Tuning a minibinder against an M48 family metallopeptidase

The target, an M48 family metallopeptidase sequence from Candidatus Saccharibacteria: MIQTTTKPSSVKIVGTQILAEINKAESVESAANQQLIRSKILVALRKEAKSYLPRRLSFLAEEHGFSFARSKITHSSSRWGSCSSSGTISLNIGMMNLPFELIDYVIIHELCHTRHMNHSTKFWDEVAKFDPHYKIHRNELKKYSPYI

The starting binder, 75 residues long: QPVNFARYFRQAEKVLEENNKKPTFGGMLEEFILVVLDANLKNGKSSEEDPVSVVIDFSEFRKAYHEQRDQERSQ

In silico complex, binder last:
């Protein structure tokens, strides 16, 4: 029996660095390496979401005169964001796979829920005030999945 | 190395642009990692039995990404 010793590929996050050790006998594009890379990208996206999304939320809230109670980052397969009746705004890590204009649309949408809990005409009038192209953004958002 | 970072970052942007994909944070990060790994595997400084080791500075990537996108958004 001929055995070749191949060290398995690995990807790790250490502090601010991504350390990758890739077996040369494997293609970067192999299913195993792609899955490994994607799993570490998820970790990096969660870190970025926890930094960027709260800052962008606070900026847009201040710019447009909104108040909210708190924010949190979620990992949902079905929702980009939500706003509770107590004013907690939840934002999905999957938003890091959106263009900036769609990130802003989701944030504005949830901020508007602090004033209008239902998707009434008044709610959409409020959204339009801060995102005049919201109809385009809402349709474009359908091209993306919040699931990572 | 700093010269290689800027080259790989631009290569990742070019790949997304050529595929008509917007340079989202996640899309750029994935493509940047693939570009770096592919380049280091093809330049093969290790033996076939030794893994290729690469270090990618996530903080430097994040800074470069946001600086580039902030410039484009301010236009």
């Amino acid at each position: 029996m001929i055995q070749t010793t191949t060290k398995p590929s690995s990807v790790k996050i250490v502090g601010t660095q991504i350390l990758a050790e890739i077996n040369k006998a494997e293609s970067v594009e192999s299913a195993a390496n792609q899955q490994l890379i994607r799993s570490k990208i998820l970790v990096a996206l969660r870190k970025e979401a926890k930094s960027y999304l709260p800052r962008r939320l606070s900026f847009l809230a201040e710019e447009h005169g909104f108040s909210f109670a708190r924010s949190k980052i979620t990992h949902s397969s079905s929702r980009w964001g939500s706003c509770s009746s107590s004013g907690t705004i939840s934002l999905n890590i999957g938003m890091m796979n959106l263009p900036f204009e769609l990130i802003d649309y989701v944030i504005i949408h949830e901020l508007c829920h602090t004033r209008h809990m239902n998707h009434s005409t008044k709610f959409w009038d409020e959204v339009a005030k801060f995102d005049p192209h919201y109809k385009i953004h809402r349709n474009e958002l359908k091209k993306y999945s919040p699931y990572i | 190395q700093p010269v290689n970072f800027a080259r790989y970052f631009r290569q990742a942007e070019k790949v997304l642009e050529e595929n008509n994909k917007k340079p989202t944070f996640g899309g750029m990060l994935e493509e940047f990692i693939l570009v770096v790994l592919d380049a280091n595997l093809k330049n093969g400084k290790s033996s076939e039995e030794d893994p290729v080791s690469v270090v990618i500075d996530f903080s430097e990537f994040r800074k470069a990404y946001h600086e580039q996108r902030d410039q484009e958004r301010s236009q």

The binder's strand pairs with the target's edge from T16 to I22. Its second helix lies across target I37, I41 and L45, and its third runs past target E48 and F100. All structures and binding effects here come from computer prediction, not laboratory measurement. Each trial modifies the best design so far and is compared with it. Residues belong to the binder unless marked as the target's.

1. F25 packs against target L45, E48 and M96, I33 meets target I41, and V54 and S59 make backbone bonds to target A20 and T16. F25L+I33L+V54I+S59N: keep or toss? Toss; predicted binding worsens sharply. The binder shifts, L25 moves to target N97, and the other new residues only graze the surface. Losing the aromatic ring may matter, but any of these substitutions could contribute.

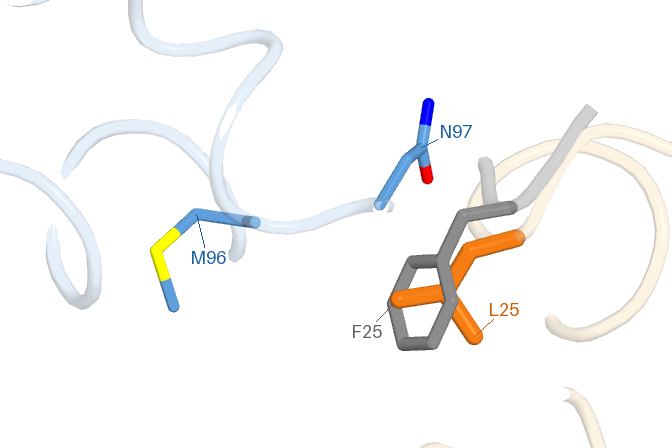
F25L near target M96 and N97, with the old binder overlaid on the new pose, the old side chain gray, the new one orange and target residues blue. Throughout, dashed lines are the polar contacts of just the one model drawn; the text goes by what most predictions agree on, which may be fewer bonds.

2. V52, on the strand, bonds to the backbone of target I22 and leans on target K24, while Y65 rests on target F100. If we swap in V52T+Y65R, does the binder hold on differently? Yes, its modelled hold weakens. T52 keeps the bond but leaves K24, and R65 still meets F100. Nearby, H66 loses its hydrogen bond to target E48 and R69 approaches the like-charged target R56, so extra positive charge may suit this helix poorly.

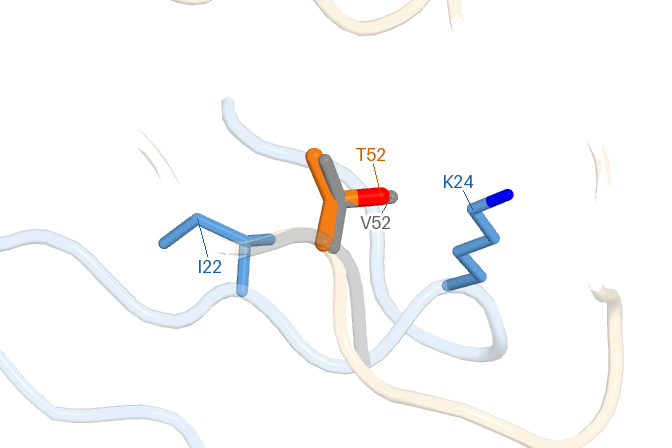
V52T beside target I22 and K24.

3. L41, on the second helix, packs against target I22, K24 and V28, and V52 again touches target I22 and K24. How should L41R+V52T rank against the best design so far? About level in predicted binding, so neither is kept. R41 trades its packing for a hydrogen bond to the backbone of target E26, perhaps an even exchange. T52 seems tolerable here, which casts suspicion on Y65R in trial 2.

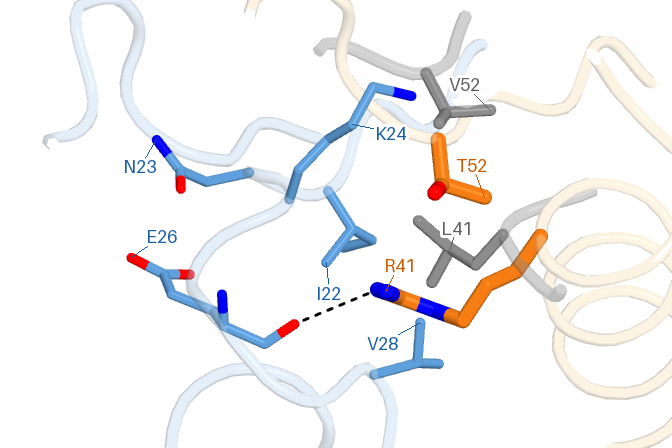
L41R+V52T with target I22, N23, K24, E26 and V28.

4. F25 sits against target L45, E48 and M96, and loop residue D50 brushes target K24. Is F25W+D50E an upgrade? No, it is a predicted downgrade. W25 retains the old contacts and adds target A44, while E50 still only brushes K24. R69 again nears target R56, but the contacts offer no clear explanation.

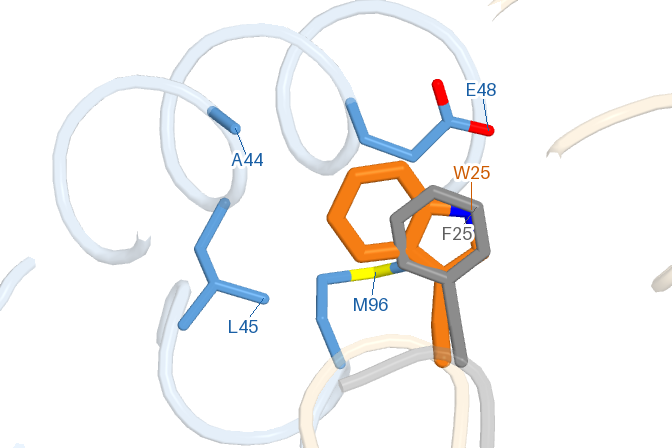
F25W among target A44, L45, E48 and M96.

5. G44, in a loop, hardly reaches target K24, and R69 lies on target F100. Does G44Y+R69Q cost us anything? No, computed binding holds, though without a gain to carry forward. Y44 remains peripheral and Q69 still lies on F100, suggesting that this contact does not need a positive charge.

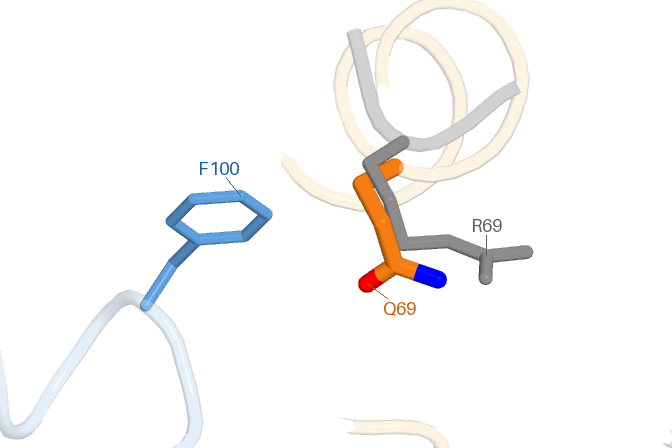
R69Q beside target F100.

6. Loop residues G44 and S47 both skim target K24. Does G44T+S47Q strengthen the hold? No, predicted binding stays roughly where it was, and both are dropped. T44 makes a backbone hydrogen bond to K24, and Q47 finds no lasting partner. A bond this peripheral probably adds little, since water can serve the same groups.

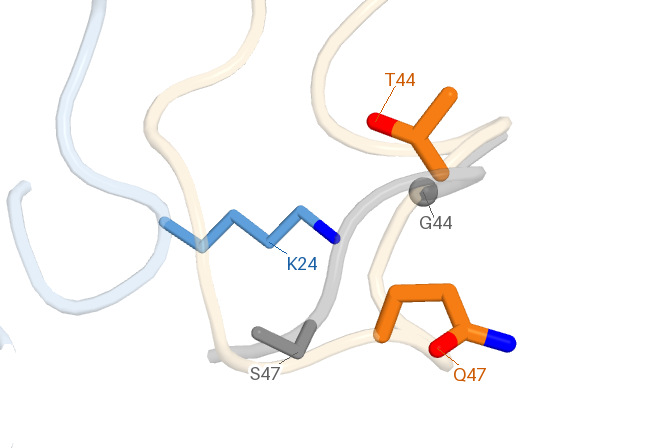
G44T+S47Q near target K24.

7. G26, near the start of the second helix, bonds to the backbone of target M96, while loop residue E49 has no stable contact. G26Q+E49D: keep or toss? Keep; predicted binding improves, making this the best design so far. Q26 packs against target L45 and I148 and hydrogen-bonds to target N97, while K22 moves from target P99 and E101 to K143. D49 scarcely touches the target, so the likelier contributor is glutamine, filling space that glycine leaves empty.

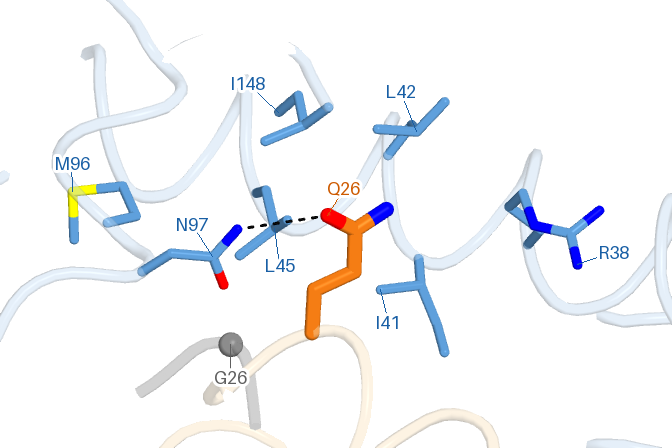
G26Q with target residues including L45, M96, N97 and I148.

8. V52 and V54 pair through their backbones with target I22 and A20. With V52W+V54F swapped in, does the hold change? Yes, it is predicted to be much weaker. The strand bonds survive and both rings find packing, W52 along target I22 to K24 and F54 on A20. But the binder shifts and Q26 loses its backbone bond to target N97. Bulk here may pry the rest of the interface out of position.

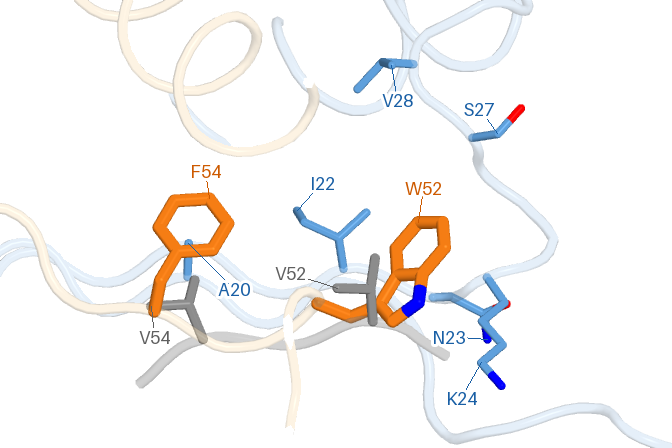
V52W+V54F along target A20, I22, N23 and K24.

9. Q26 touches target L45, N97 and I148, whereas the binder's loop residue E48 has no regular partner. Where should Q26G+E48I rank? Below the best design so far in modelled binding. G26 returns to its backbone bond with target M96, giving up glutamine's contacts, and I48 merely grazes target K24. This supports Q26 as the useful part of trial 7, although neither trial changes it alone.

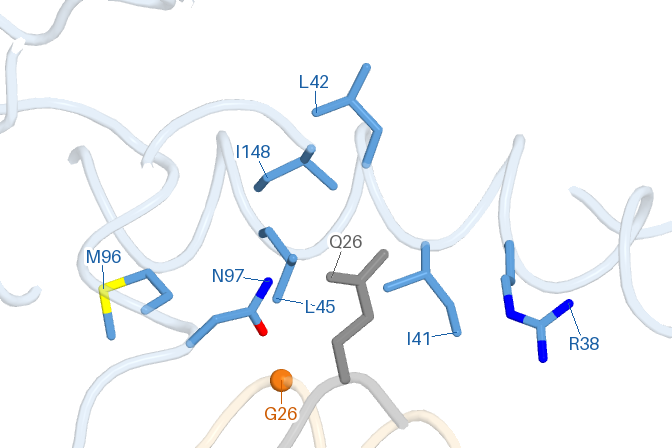
Q26G with target residues including L45, M96, N97 and I148.

10. F25 now packs on target L45, and D49 lightly touches target T6. Is F25Y+D49E an upgrade? No, it is a large predicted downgrade. Y25 hydrogen-bonds to target E48 and reaches target M96, while E49 stays marginal. The binder shifts, however, and Q26 loses its backbone bond to target N97. Satisfying tyrosine's hydroxyl may come at the expense of the surrounding fit.

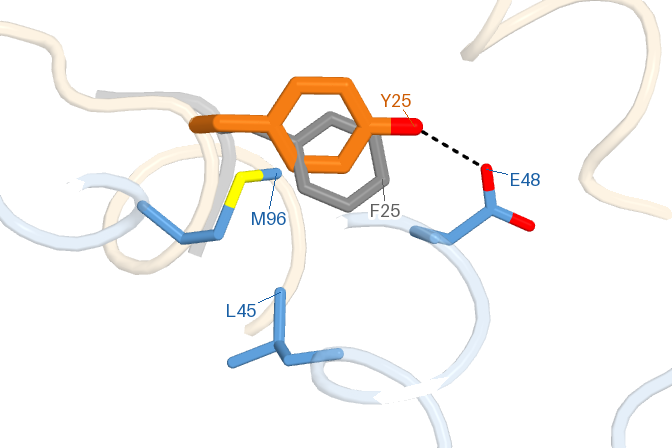
F25Y near target L45, E48 and M96, with the old binder overlaid on the new pose.

11. F25 still rests on target L45, and D38, farther along the helix, just reaches target V28. Does F25W+D38K cost us anything? No, it gains predicted binding and becomes the best design so far. W25 covers target A44, L45 and E48, and K38 forms a salt bridge with target E29. Replacing an acid with a base beside that glutamate plausibly helps. Since F25W was part of a loss in trial 4, tryptophan's value is uncertain and may depend on neighbours such as Q26.

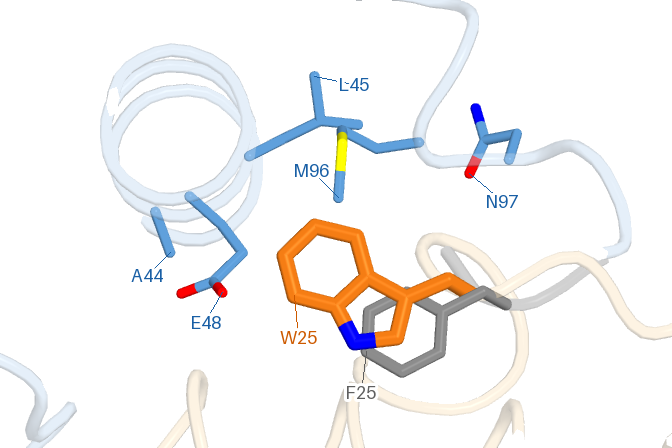
F25W with target A44, L45, E48, M96 and N97.

12. I33 packs against target I18, I37 and I41, while I56 and D57 bond to target I18 and T16. F58 nestles among target residues including I13, I18, A44 and K47. Does I33L+I56T+D57L+F58D strengthen the hold? No, computed binding gets far weaker. The binder shifts, L33 loses I18, T56 loses its strand bond, and D58 has no stable contact, though L57 reaches T16 and A44. Putting a charge in place of a well-packed ring is a likely cause, but is not tested alone.

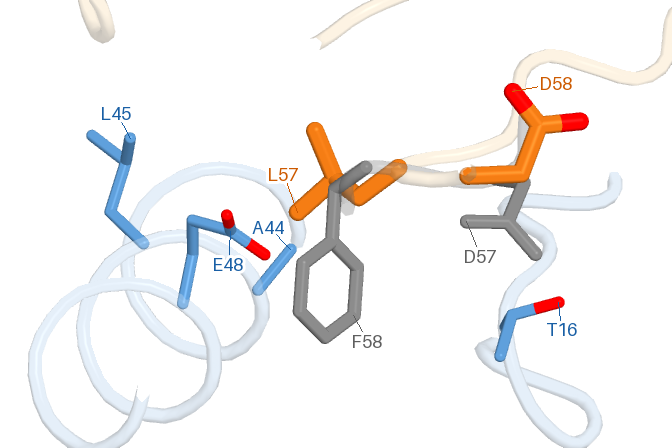
F58D and D57L near target T16, A44, L45 and E48, with the old binder overlaid on the new pose.

13. P51, just before the strand, packs on target E21, and Y65 barely reaches target N97. P51T+Y65R: keep or toss? Toss; predicted binding worsens. T51 moves to target I22 and R65 meets target F100, while W25 slips off target A44 and E48. Proline's rigidity may help position the strand, though Y65R also accompanied the loss in trial 2.

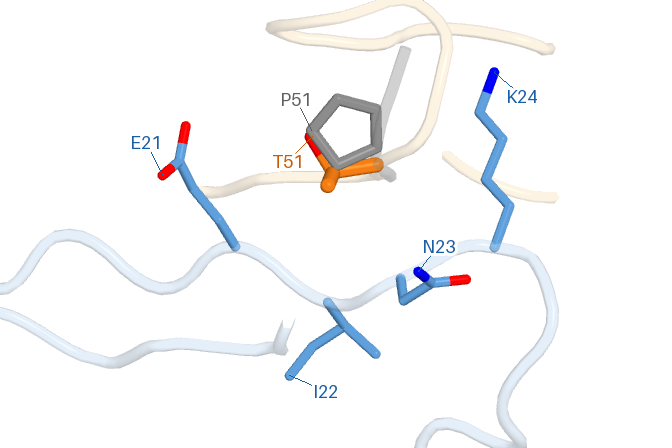
P51T beside target E21, I22, N23 and K24.

14. E30 packs on target I41 and forms a salt bridge with target R38, and L41 and D50 lie by target K24. R62 touches target M96 and pairs with target E48, but sits near the like-charged target R55. If we swap in E30L+L41R+D50E+R62Y, does the hold change? Yes, the model has it holding better, so all four carry forward. L30 packs on target I37, R38 and I41, and Y62 on target M96 and F100. R41 hydrogen-bonds to the backbone of target I22, N23 and E26, while E50 remains marginal. Better nonpolar coverage and less repulsion may outweigh the lost salt bridges, though the credit cannot be divided.

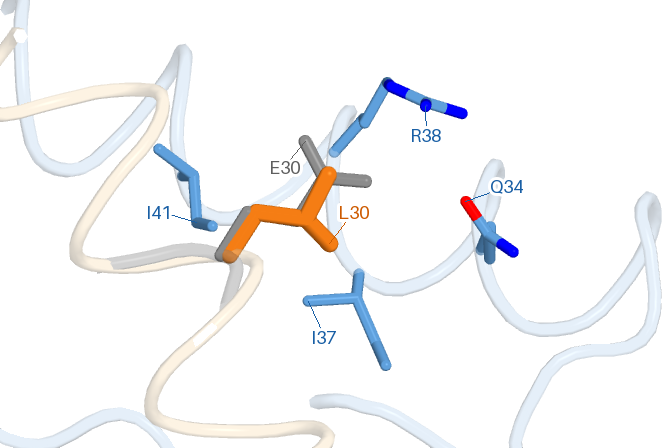
E30L among target Q34, I37, R38 and I41.

15. W25 covers target L45, E48 and M96, L34 meets target V28 and Q34, and Y62 lies on target M96 and F100. The binder's E48 skims target K24. How should W25Y+L34D+E48D+Y62Q rank? Far below the best design so far in predicted binding. The model cannot place this binder reliably, so there are no new contacts to read. Making several packing residues more polar at once probably removes too much hydrophobic surface.

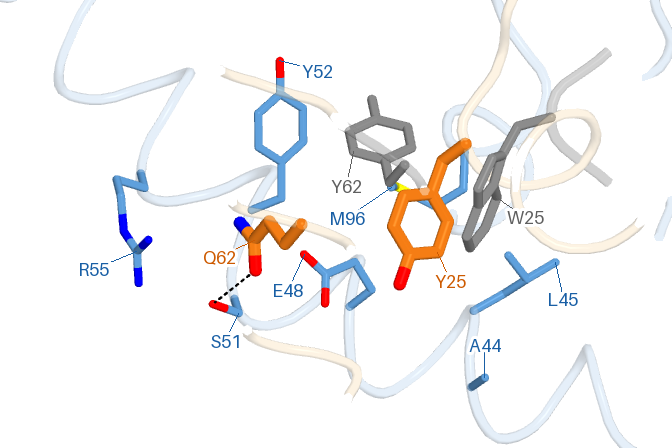
W25Y and Y62Q with target residues including L45, E48, R55 and M96.

16. Neither P23, in the loop before the second helix, nor R69 now makes a lasting target contact. Is P23V+R69E an upgrade? No, the prediction is a downgrade. V23 packs on target F100 and bonds to its backbone, and E69 stays unengaged, but L30 loses target R38 and F58 loses target K47. A more flexible loop may gain its new contact by unsettling others.

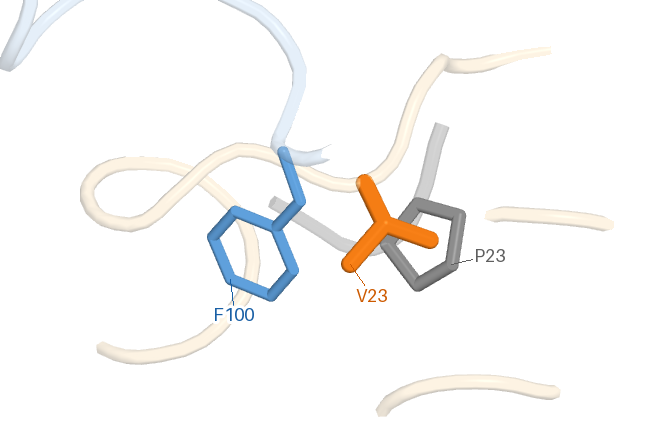
P23V beside target F100, with the old binder overlaid on the new pose.

The best design overall comes from trial 14 and carries F25W+G26Q+E30L+D38K+L41R+E49D+D50E+R62Y. It is predicted to bind far better than the start, with a confidently modelled interface.

Its sequence: QPVNFARYFRQAEKVLEENNKKPTWQGMLLEFILVVLKANRKNGKSSEDEPVSVVIDFSEFYKAYHEQRDQERSQ

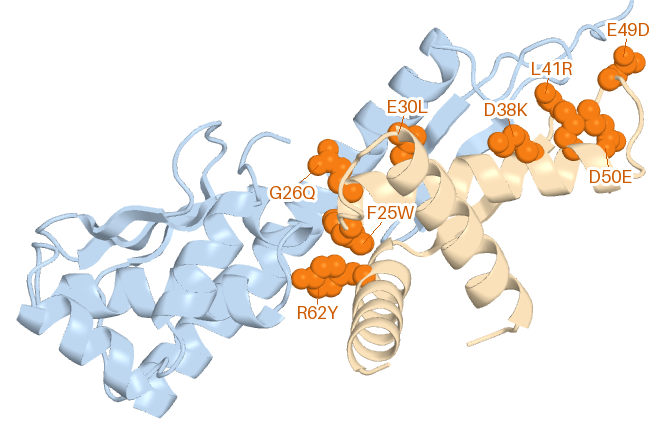
The whole final complex, with the target pale blue, the binder pale orange and side chains that differ from the start as orange spheres.

So what does this target want? Most of the evidence comes from combined substitutions, but the predictions favor a binder strand paired with target T16 to I22, keeping V52, V54 and I56, followed by the aromatic F58 between target I18 and A44. On the second helix, they favor nonpolar L29, L30 and I33 over target I41, and L34 and L37 against target V28. W25 covers target L45 and M96, beside a Q26 that can both pack and hydrogen-bond to target N97. On the third helix, Y62 supplies a ring for target M96 and F100.

Around that core, the predictions favor K38 opposite target E29 and accommodate R41 along the backbone of the target's loop, while position 44 appears indifferent. They disfavor variants with bulky rings at 52 and 54, leucine or tyrosine at 25, glycine at 26, aspartate at 34 or 58, arginine at 65, or a proline removed from 23 or 51. A new contact seems worth having only when the rest of the interface stays seated.